Reshaping a minibinder against Ubiquitin-like protein 5

The surface of Ubiquitin-like protein 5 covered by this 94-residue minibinder was mostly loop, with a little helix, and it mixed aromatic side chains with charged ones. All structures and binding outcomes here were computed, not measured.

The target sequence: MPLTSPQASRMIEVVCNDRLGKKVRVKCNTEDTIGDLKKLIAAQTGTRWDKIVLKKWYTIFKDHVSLGDYEIHDGMNLELYYQ

The starting binder: PLEALAEGGELSEEEKEILKEALYRDMLKAQRYHRSGLLAGLIEKVVKRYGKILNFSEEDKKEFRKLLKALKNFSAEEIKELAKAIVEKTLANQ

The predicted pose of the binder on its target:
């Protein structure tokens, strides 16, 4: 039976907005990495995860860092780019 | 002295460089304070100071707080480039 810390694991929904104004809503976990999130987006959109860049404000999110470590919260809007 | 930059008109190139360096140093300080119990107080001081100088909206302040909390994930060189980008792009949009 898997055990997670209540403080370290939480289901959230993020809203990824592309340049064309399309929204990709993704349910994920705060312990997921940005790379994990890109893979979820890729599966939902039929794109390659390694071509996805996620940004917010001045931050370009690194693949290996968790959503929680970037202070990404439920309902947060992220900018979605394809390289 | 730094607060005077918030009241003037367009900043000179020298004043812009001073602002970039000041923001970089304060972001490095925030990174080093990550492990202390004083981080929240430092974050609010930095947000207030540069929010005024750079005329941040409430949404900008919210995102800046999140960035300051995440600085443990950045190298010193990345922090320097972030400070530079924040100053350059914010002033370009005014």
């Amino acid at each position: 039976m898997p055990l997670t810390s209540p403080q370290a694991s939480r289901m959230i929904e993020v809203v990824c907005n592309d340049r064309l104004g399309k929204k990709v809503r993704v349910k994920c976990n705060t312990e997921d990495t940005i790379g994990d999130l890109k893979k979820l987006i890729a599966a939902q959109t039929g794109t390659r995860w390694d071509k996805i860049v996620l940004k917010k404000w001045y931050t370009i999110f690194k693949d290996h860092v968790s959503l929680g470590d970037y202070e990404i919260h439920d309902g947060m809007n992220l900018e979605l780019y394809y390289q | 002295p730094l607060e005077a930059l918030a009241e003037g008109g367009e900043l000179s190139e020298e004043e812009k460089e001073i602002l970039k360096e000041a923001l970089y140093r304060d972001m490095l300080k925030a990174q080093r304070y990550h492990r202390s119990g004083l981080l929240a107080g430092l974050i609010e001081k930095v947000v207030k100071r540069y929010g005024k100088i750079l005329n941040f909206s409430e949404e900008d302040k919210k995102e800046f707080r999140k960035l300051l909390k995440a600085l443990k994930n950045f190298s010193a060189e990345e922090i320097k480039e972030l400070a530079k980008a924040i100053v350059e792009k914010t002033l370009a949009n005014q």

The binder met the target mainly through its fourth and fifth helices. Its Phe56, Asp60, Glu63, Phe64 and Leu67 gathered around target Trp57, while Leu82, Ile86, Lys89 and Thr90 lined target Tyr58. The binder stretch from Lys66 to Glu78 reached a patch that included target Lys62, Val65, Asp69, Tyr70 and Glu71. Each step made one change to the current lead, the best design up to that point.

As a result of Ile86Met, predicted affinity was neither gained nor lost. Isoleucine, on the fifth helix, rested against target Trp57 and Tyr58, and methionine did the same, while binder Ala85 also came against Tyr58. One greasy side chain seemed to stand in for another, and the starting design remained the current lead.

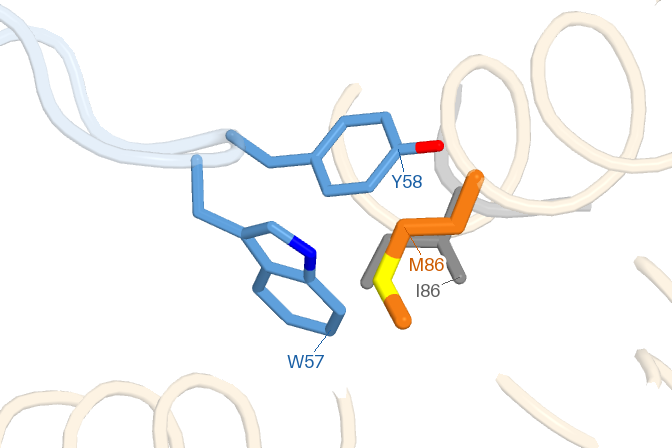
Ile86Met beside target Trp57 and Tyr58, with the old side chain in gray, the new one in orange and target residues in blue. In every panel, a dashed line is a polar contact in that particular model; the text goes by what most predictions agree on, which may be fewer bonds.

The way I saw it, Leu67Asp was a heavy loss for predicted binding. Leucine on the fourth helix had leaned on target Trp57, and with aspartate the binder could not be placed reliably. A likely reason was the cost of pulling a charge out of water to sit against an aromatic ring.

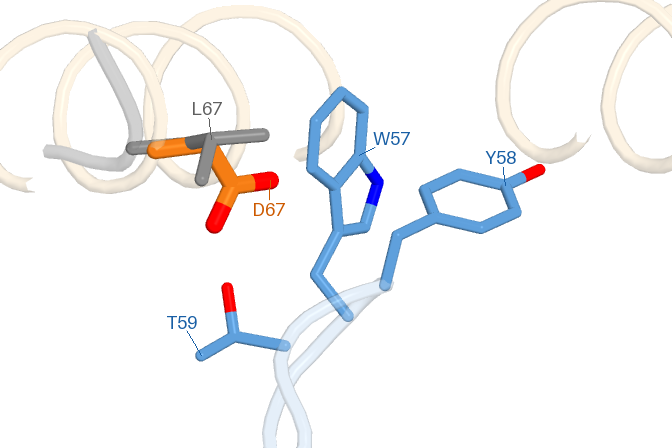
Leu67Asp, laid onto the earlier design's pose, with target Trp57, Tyr58 and Thr59.

A note on Asp60Phe: modelled binding went down sharply. This fourth-helix aspartate had touched target Trp57 and hydrogen-bonded to it, whereas the variant gave no trustworthy arrangement of the complex. A bulky, nonpolar ring may have been a poor fit where a small acid had been.

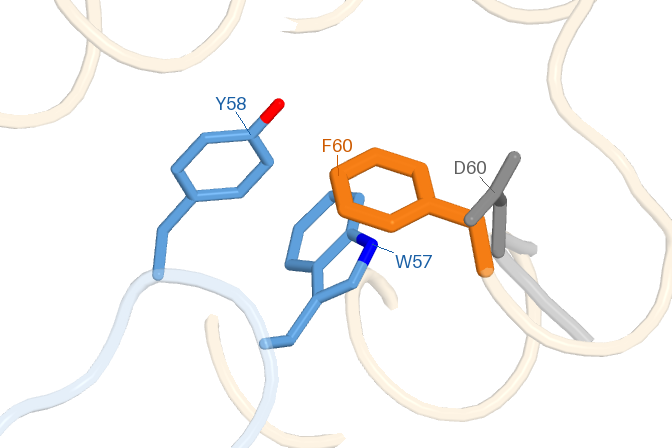
Asp60Phe, superimposed on the earlier design's pose, with target Trp57 and Tyr58.

With Phe74Tyr, a great deal of predicted affinity was gained. The phenylalanine, in the loop between the two helices, had lain against target Tyr70. Tyrosine kept that contact, touched target Lys62, and hydrogen-bonded to both Tyr70 and the backbone of target Ile60. Its added hydroxyl probably anchored the ring. Nearby, binder Lys69 formed a salt bridge with target Glu71, and binder Asn73 lost its backbone hydrogen bond to Lys62. This became the current lead.

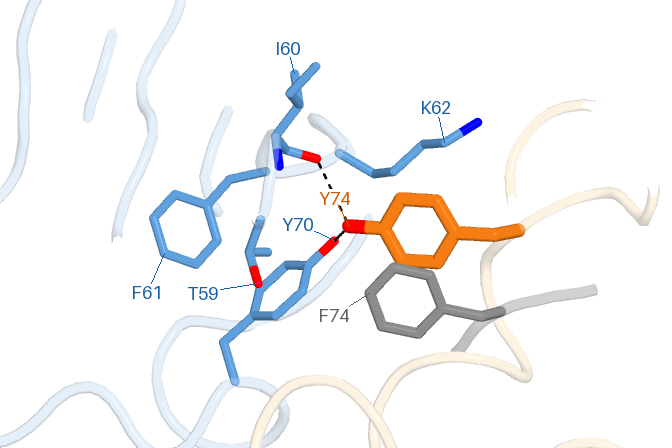
Phe74Tyr among target Thr59, Ile60, Phe61, Lys62 and Tyr70.

I read Asp60Glu as a non-event for predicted binding. The longer acid still touched target Trp57 but gave up the hydrogen bond, and binder Ala85 met target Tyr58. That bond therefore looked dispensable, at least while the side chain stayed acidic. Aspartate was retained.

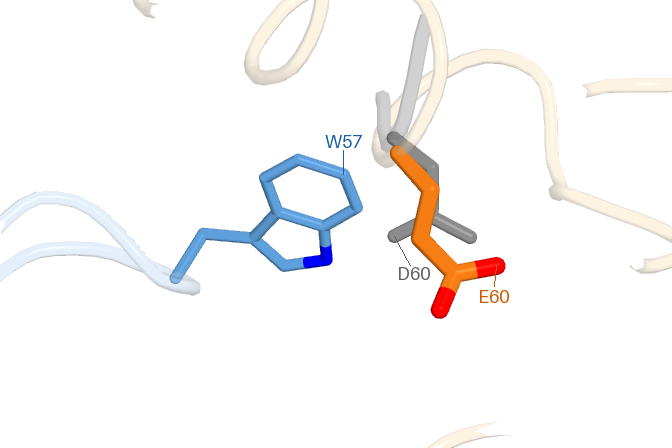
Asp60Glu next to target Trp57.

On Asn73Phe: computed binding went up. At the end of the fourth helix, asparagine had touched only target Val65, while phenylalanine reached target Asp69 too. The broad ring plausibly made a better cover for the nonpolar valine than a polar amide did. The change joined Tyr74 in the current lead.

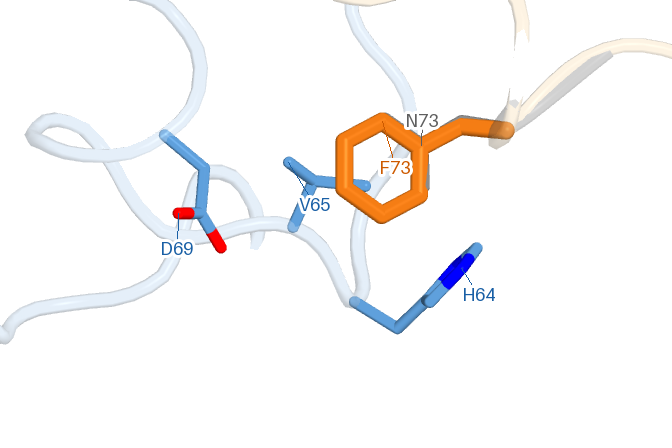
Asn73Phe with target His64, Val65 and Asp69.

As a result of Ile86Trp, much predicted affinity was lost. In the current lead, isoleucine touched target Tyr58, and tryptophan reached target Trp57 as well. However, binder Phe56 and Phe64 lost contact with Trp57, and Asp60 lost its hydrogen bond to it. The large, rigid ring apparently disturbed a site that had accommodated flexible methionine.

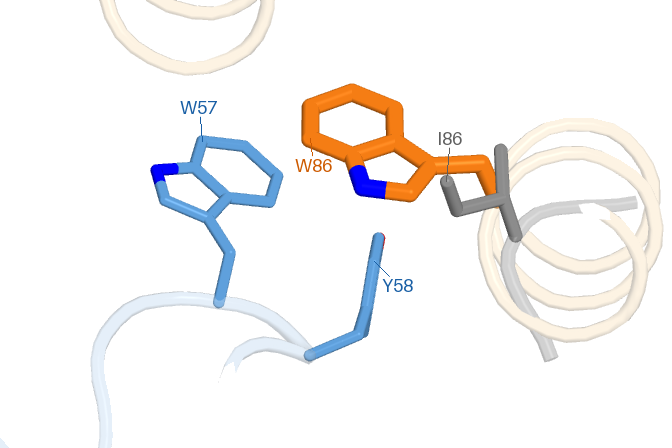
Ile86Trp beside target Trp57 and Tyr58.

To my eye, Leu82Met made little difference to expected binding. The fifth-helix leucine had sat against target Tyr58, which methionine only grazed. Binder Ala85 and Leu67 picked up contact with that ring, perhaps compensating, though Leu67 left target Thr59 and binder Thr90 lost a backbone hydrogen bond to Tyr58. Leucine stayed.

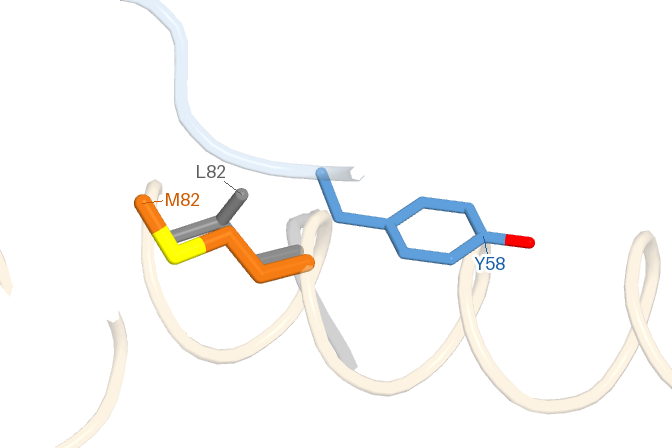
Leu82Met near target Tyr58.

A note on Phe56Leu: predicted binding rose. Both side chains touched target Trp57 from the loop before the fourth helix, and binder Thr90 actually lost its hydrogen bonding to target Tyr58, so the contacts did not explain the gain. Leu56 was carried forward with Phe73 and Tyr74.

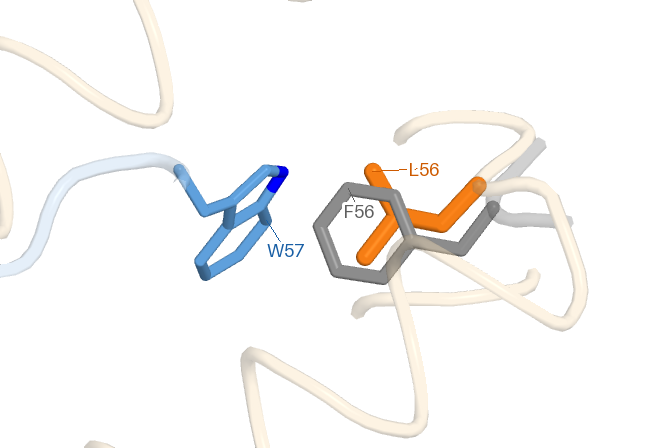
Phe56Leu next to target Trp57.

Lys69Glu resulted in a large loss of modelled affinity. Lysine on the fourth helix had lain along target Glu71 and formed a salt bridge with it. Glutamate put a negative charge close to that same acid, most likely turning attraction into repulsion.

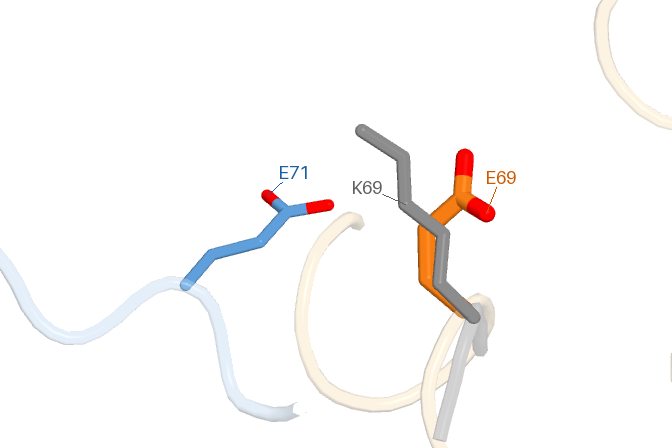
Lys69Glu with target Glu71.

As I saw it, Leu67Thr was neutral for predicted binding. Leucine had touched target Trp57 and Thr59, and threonine traded that packing for a hydrogen bond to Thr59. Unlike charged aspartate, a neutral polar group seemed able to pay its way here. The current lead kept leucine.

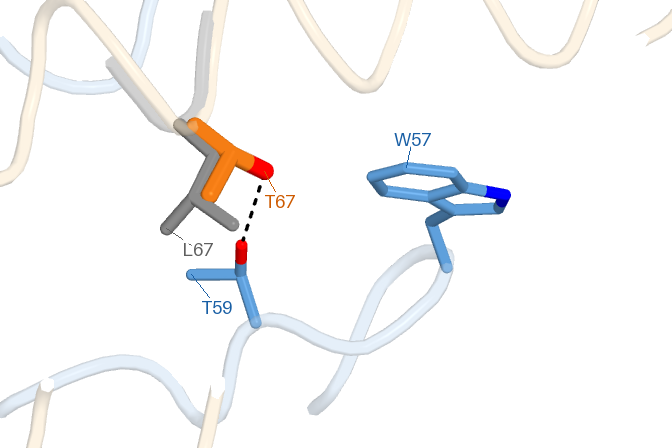
Leu67Thr beside target Trp57 and Thr59.

On Lys89Arg: expected binding went down. Both residues lay against target Tyr58 from the fifth helix, and binder Thr90 even regained a backbone hydrogen bond to that tyrosine. With the positive charge also preserved, the contacts offered no clear reason for the drop.

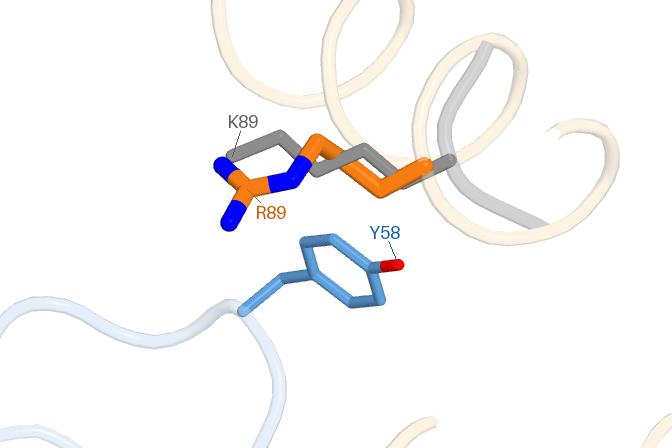
Lys89Arg alongside target Tyr58.

After Leu67Met, predicted affinity stood about where it had been. Methionine kept leucine's contacts with target Trp57 and Thr59 and extended to target Tyr58. Its extra reach may have been offset by the cost of holding a more flexible chain still, and the change was not kept.

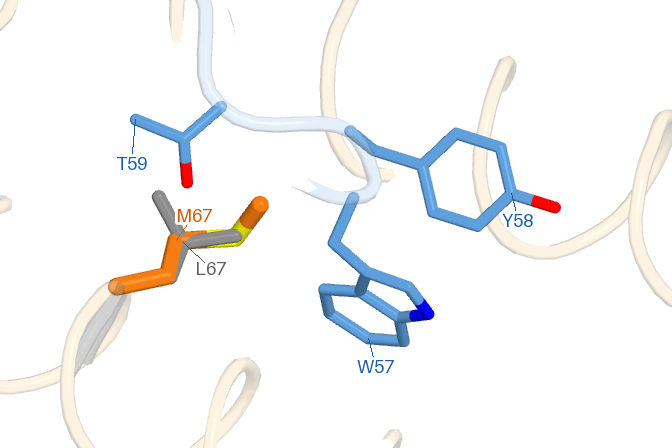
Leu67Met with target Trp57, Tyr58 and Thr59.

I took Asp60Met to be a loss for computed binding. Methionine still touched target Trp57 but made no hydrogen bond to it, although binder Thr90 recovered its bonding to target Tyr58. Glutamate had shed the Trp57 bond without penalty, so the missing acidic group seemed the better explanation, and one that also fitted phenylalanine.

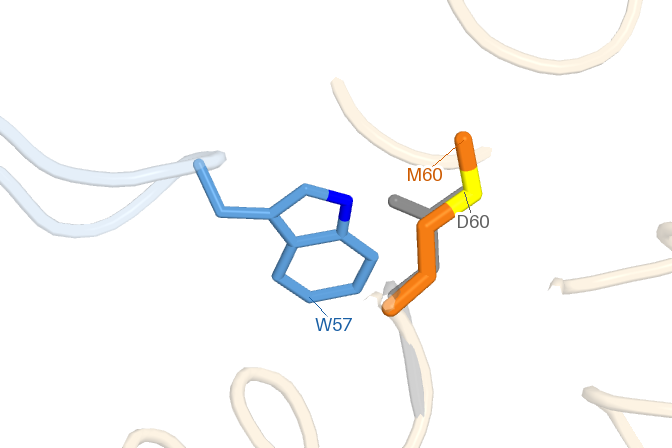
Asp60Met next to target Trp57.

A note on Glu78Lys: predicted binding fell steeply. Glutamate, early in the fifth helix, had formed a salt bridge with target Lys62, while lysine found no lasting partner on the target. Losing the pairing of opposite charges was the probable cause.

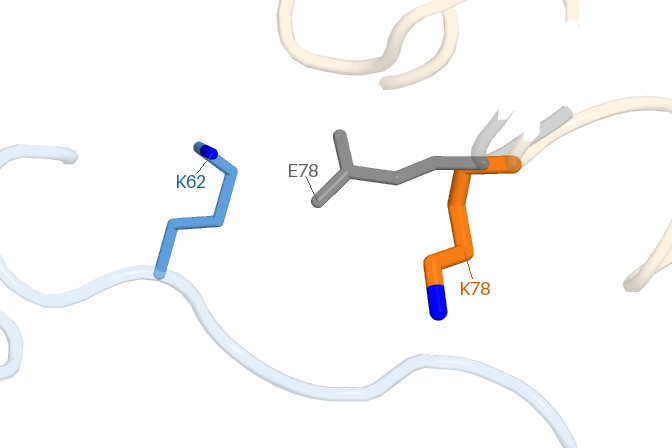
Glu78Lys with target Lys62.

As a result of Lys66Asp, modelled affinity was lost. The fourth-helix lysine had rested on target Glu71, but aspartate held no consistent contact, perhaps because it was shorter and shared that residue's charge. New contacts elsewhere, including a salt bridge from binder Glu63 to target Lys56, did not make up the difference.

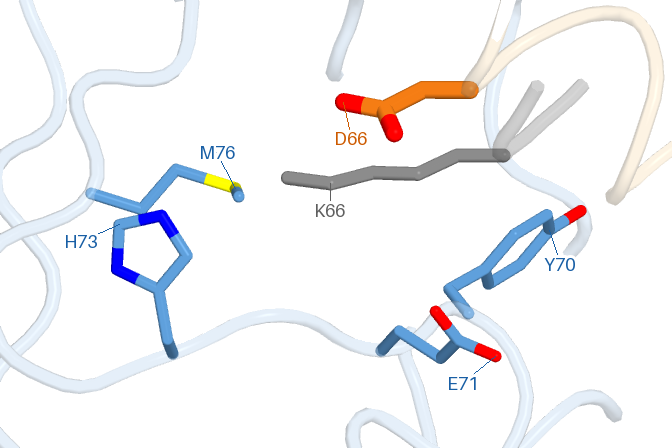
Lys66Asp with target Tyr70, Glu71, His73 and Met76.

The way I saw it, Phe64Val was a major loss for predicted binding. Valine still touched target Trp57 from the fourth helix, as phenylalanine had, but binder Leu67 no longer did. The small, branched side chain probably could not support the same packing around the tryptophan, and valine is also less comfortable in helices.

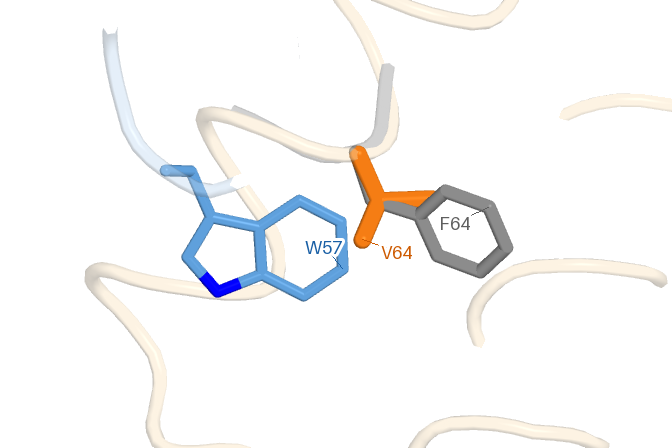
Phe64Val beside target Trp57.

The best design overall was Phe56Leu + Asn73Phe + Phe74Tyr, which ranked far above the start in predicted binding and had a confidently modelled interface.

Its sequence: PLEALAEGGELSEEEKEILKEALYRDMLKAQRYHRSGLLAGLIEKVVKRYGKILNLSEEDKKEFRKLLKALKFYSAEEIKELAKAIVEKTLANQ

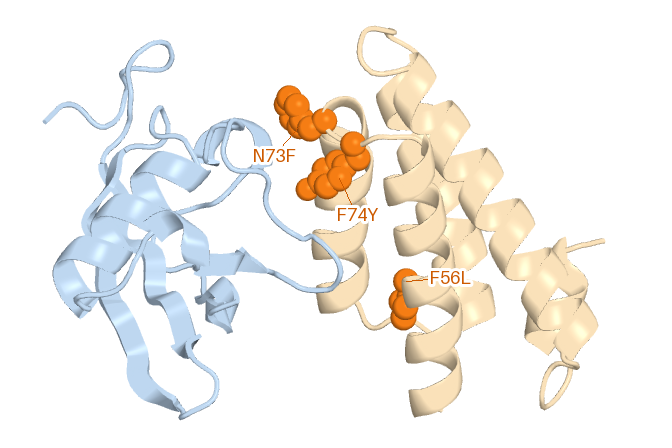
The whole final complex, with the target in pale blue, the binder in pale orange and the side chains that differ from the start as orange spheres.

Taken together, the predictions favored a snug, mostly nonpolar surround for target Trp57 and Tyr58. On the binder, that meant leucine over phenylalanine at 56, phenylalanine over valine at 64, and isoleucine or methionine at 86, where tryptophan appeared too bulky. Position 82 accepted leucine or methionine, and 89 did better with lysine than arginine. Position 67 took leucine, methionine or threonine but not aspartate, whereas 60 preferred an acid to either nonpolar replacement.

On the neighboring patch, the predictions favored binder tyrosine at 74, hydrogen-bonded to target Tyr70 and the Ile60 backbone, and phenylalanine at 73 over target Val65 and Asp69. They also favored complementary charges, with binder lysines at 66 and 69 beside target Glu71 and binder glutamate at 78 facing target Lys62. Charge reversals at these positions were changes to avoid, especially at 69 and 78.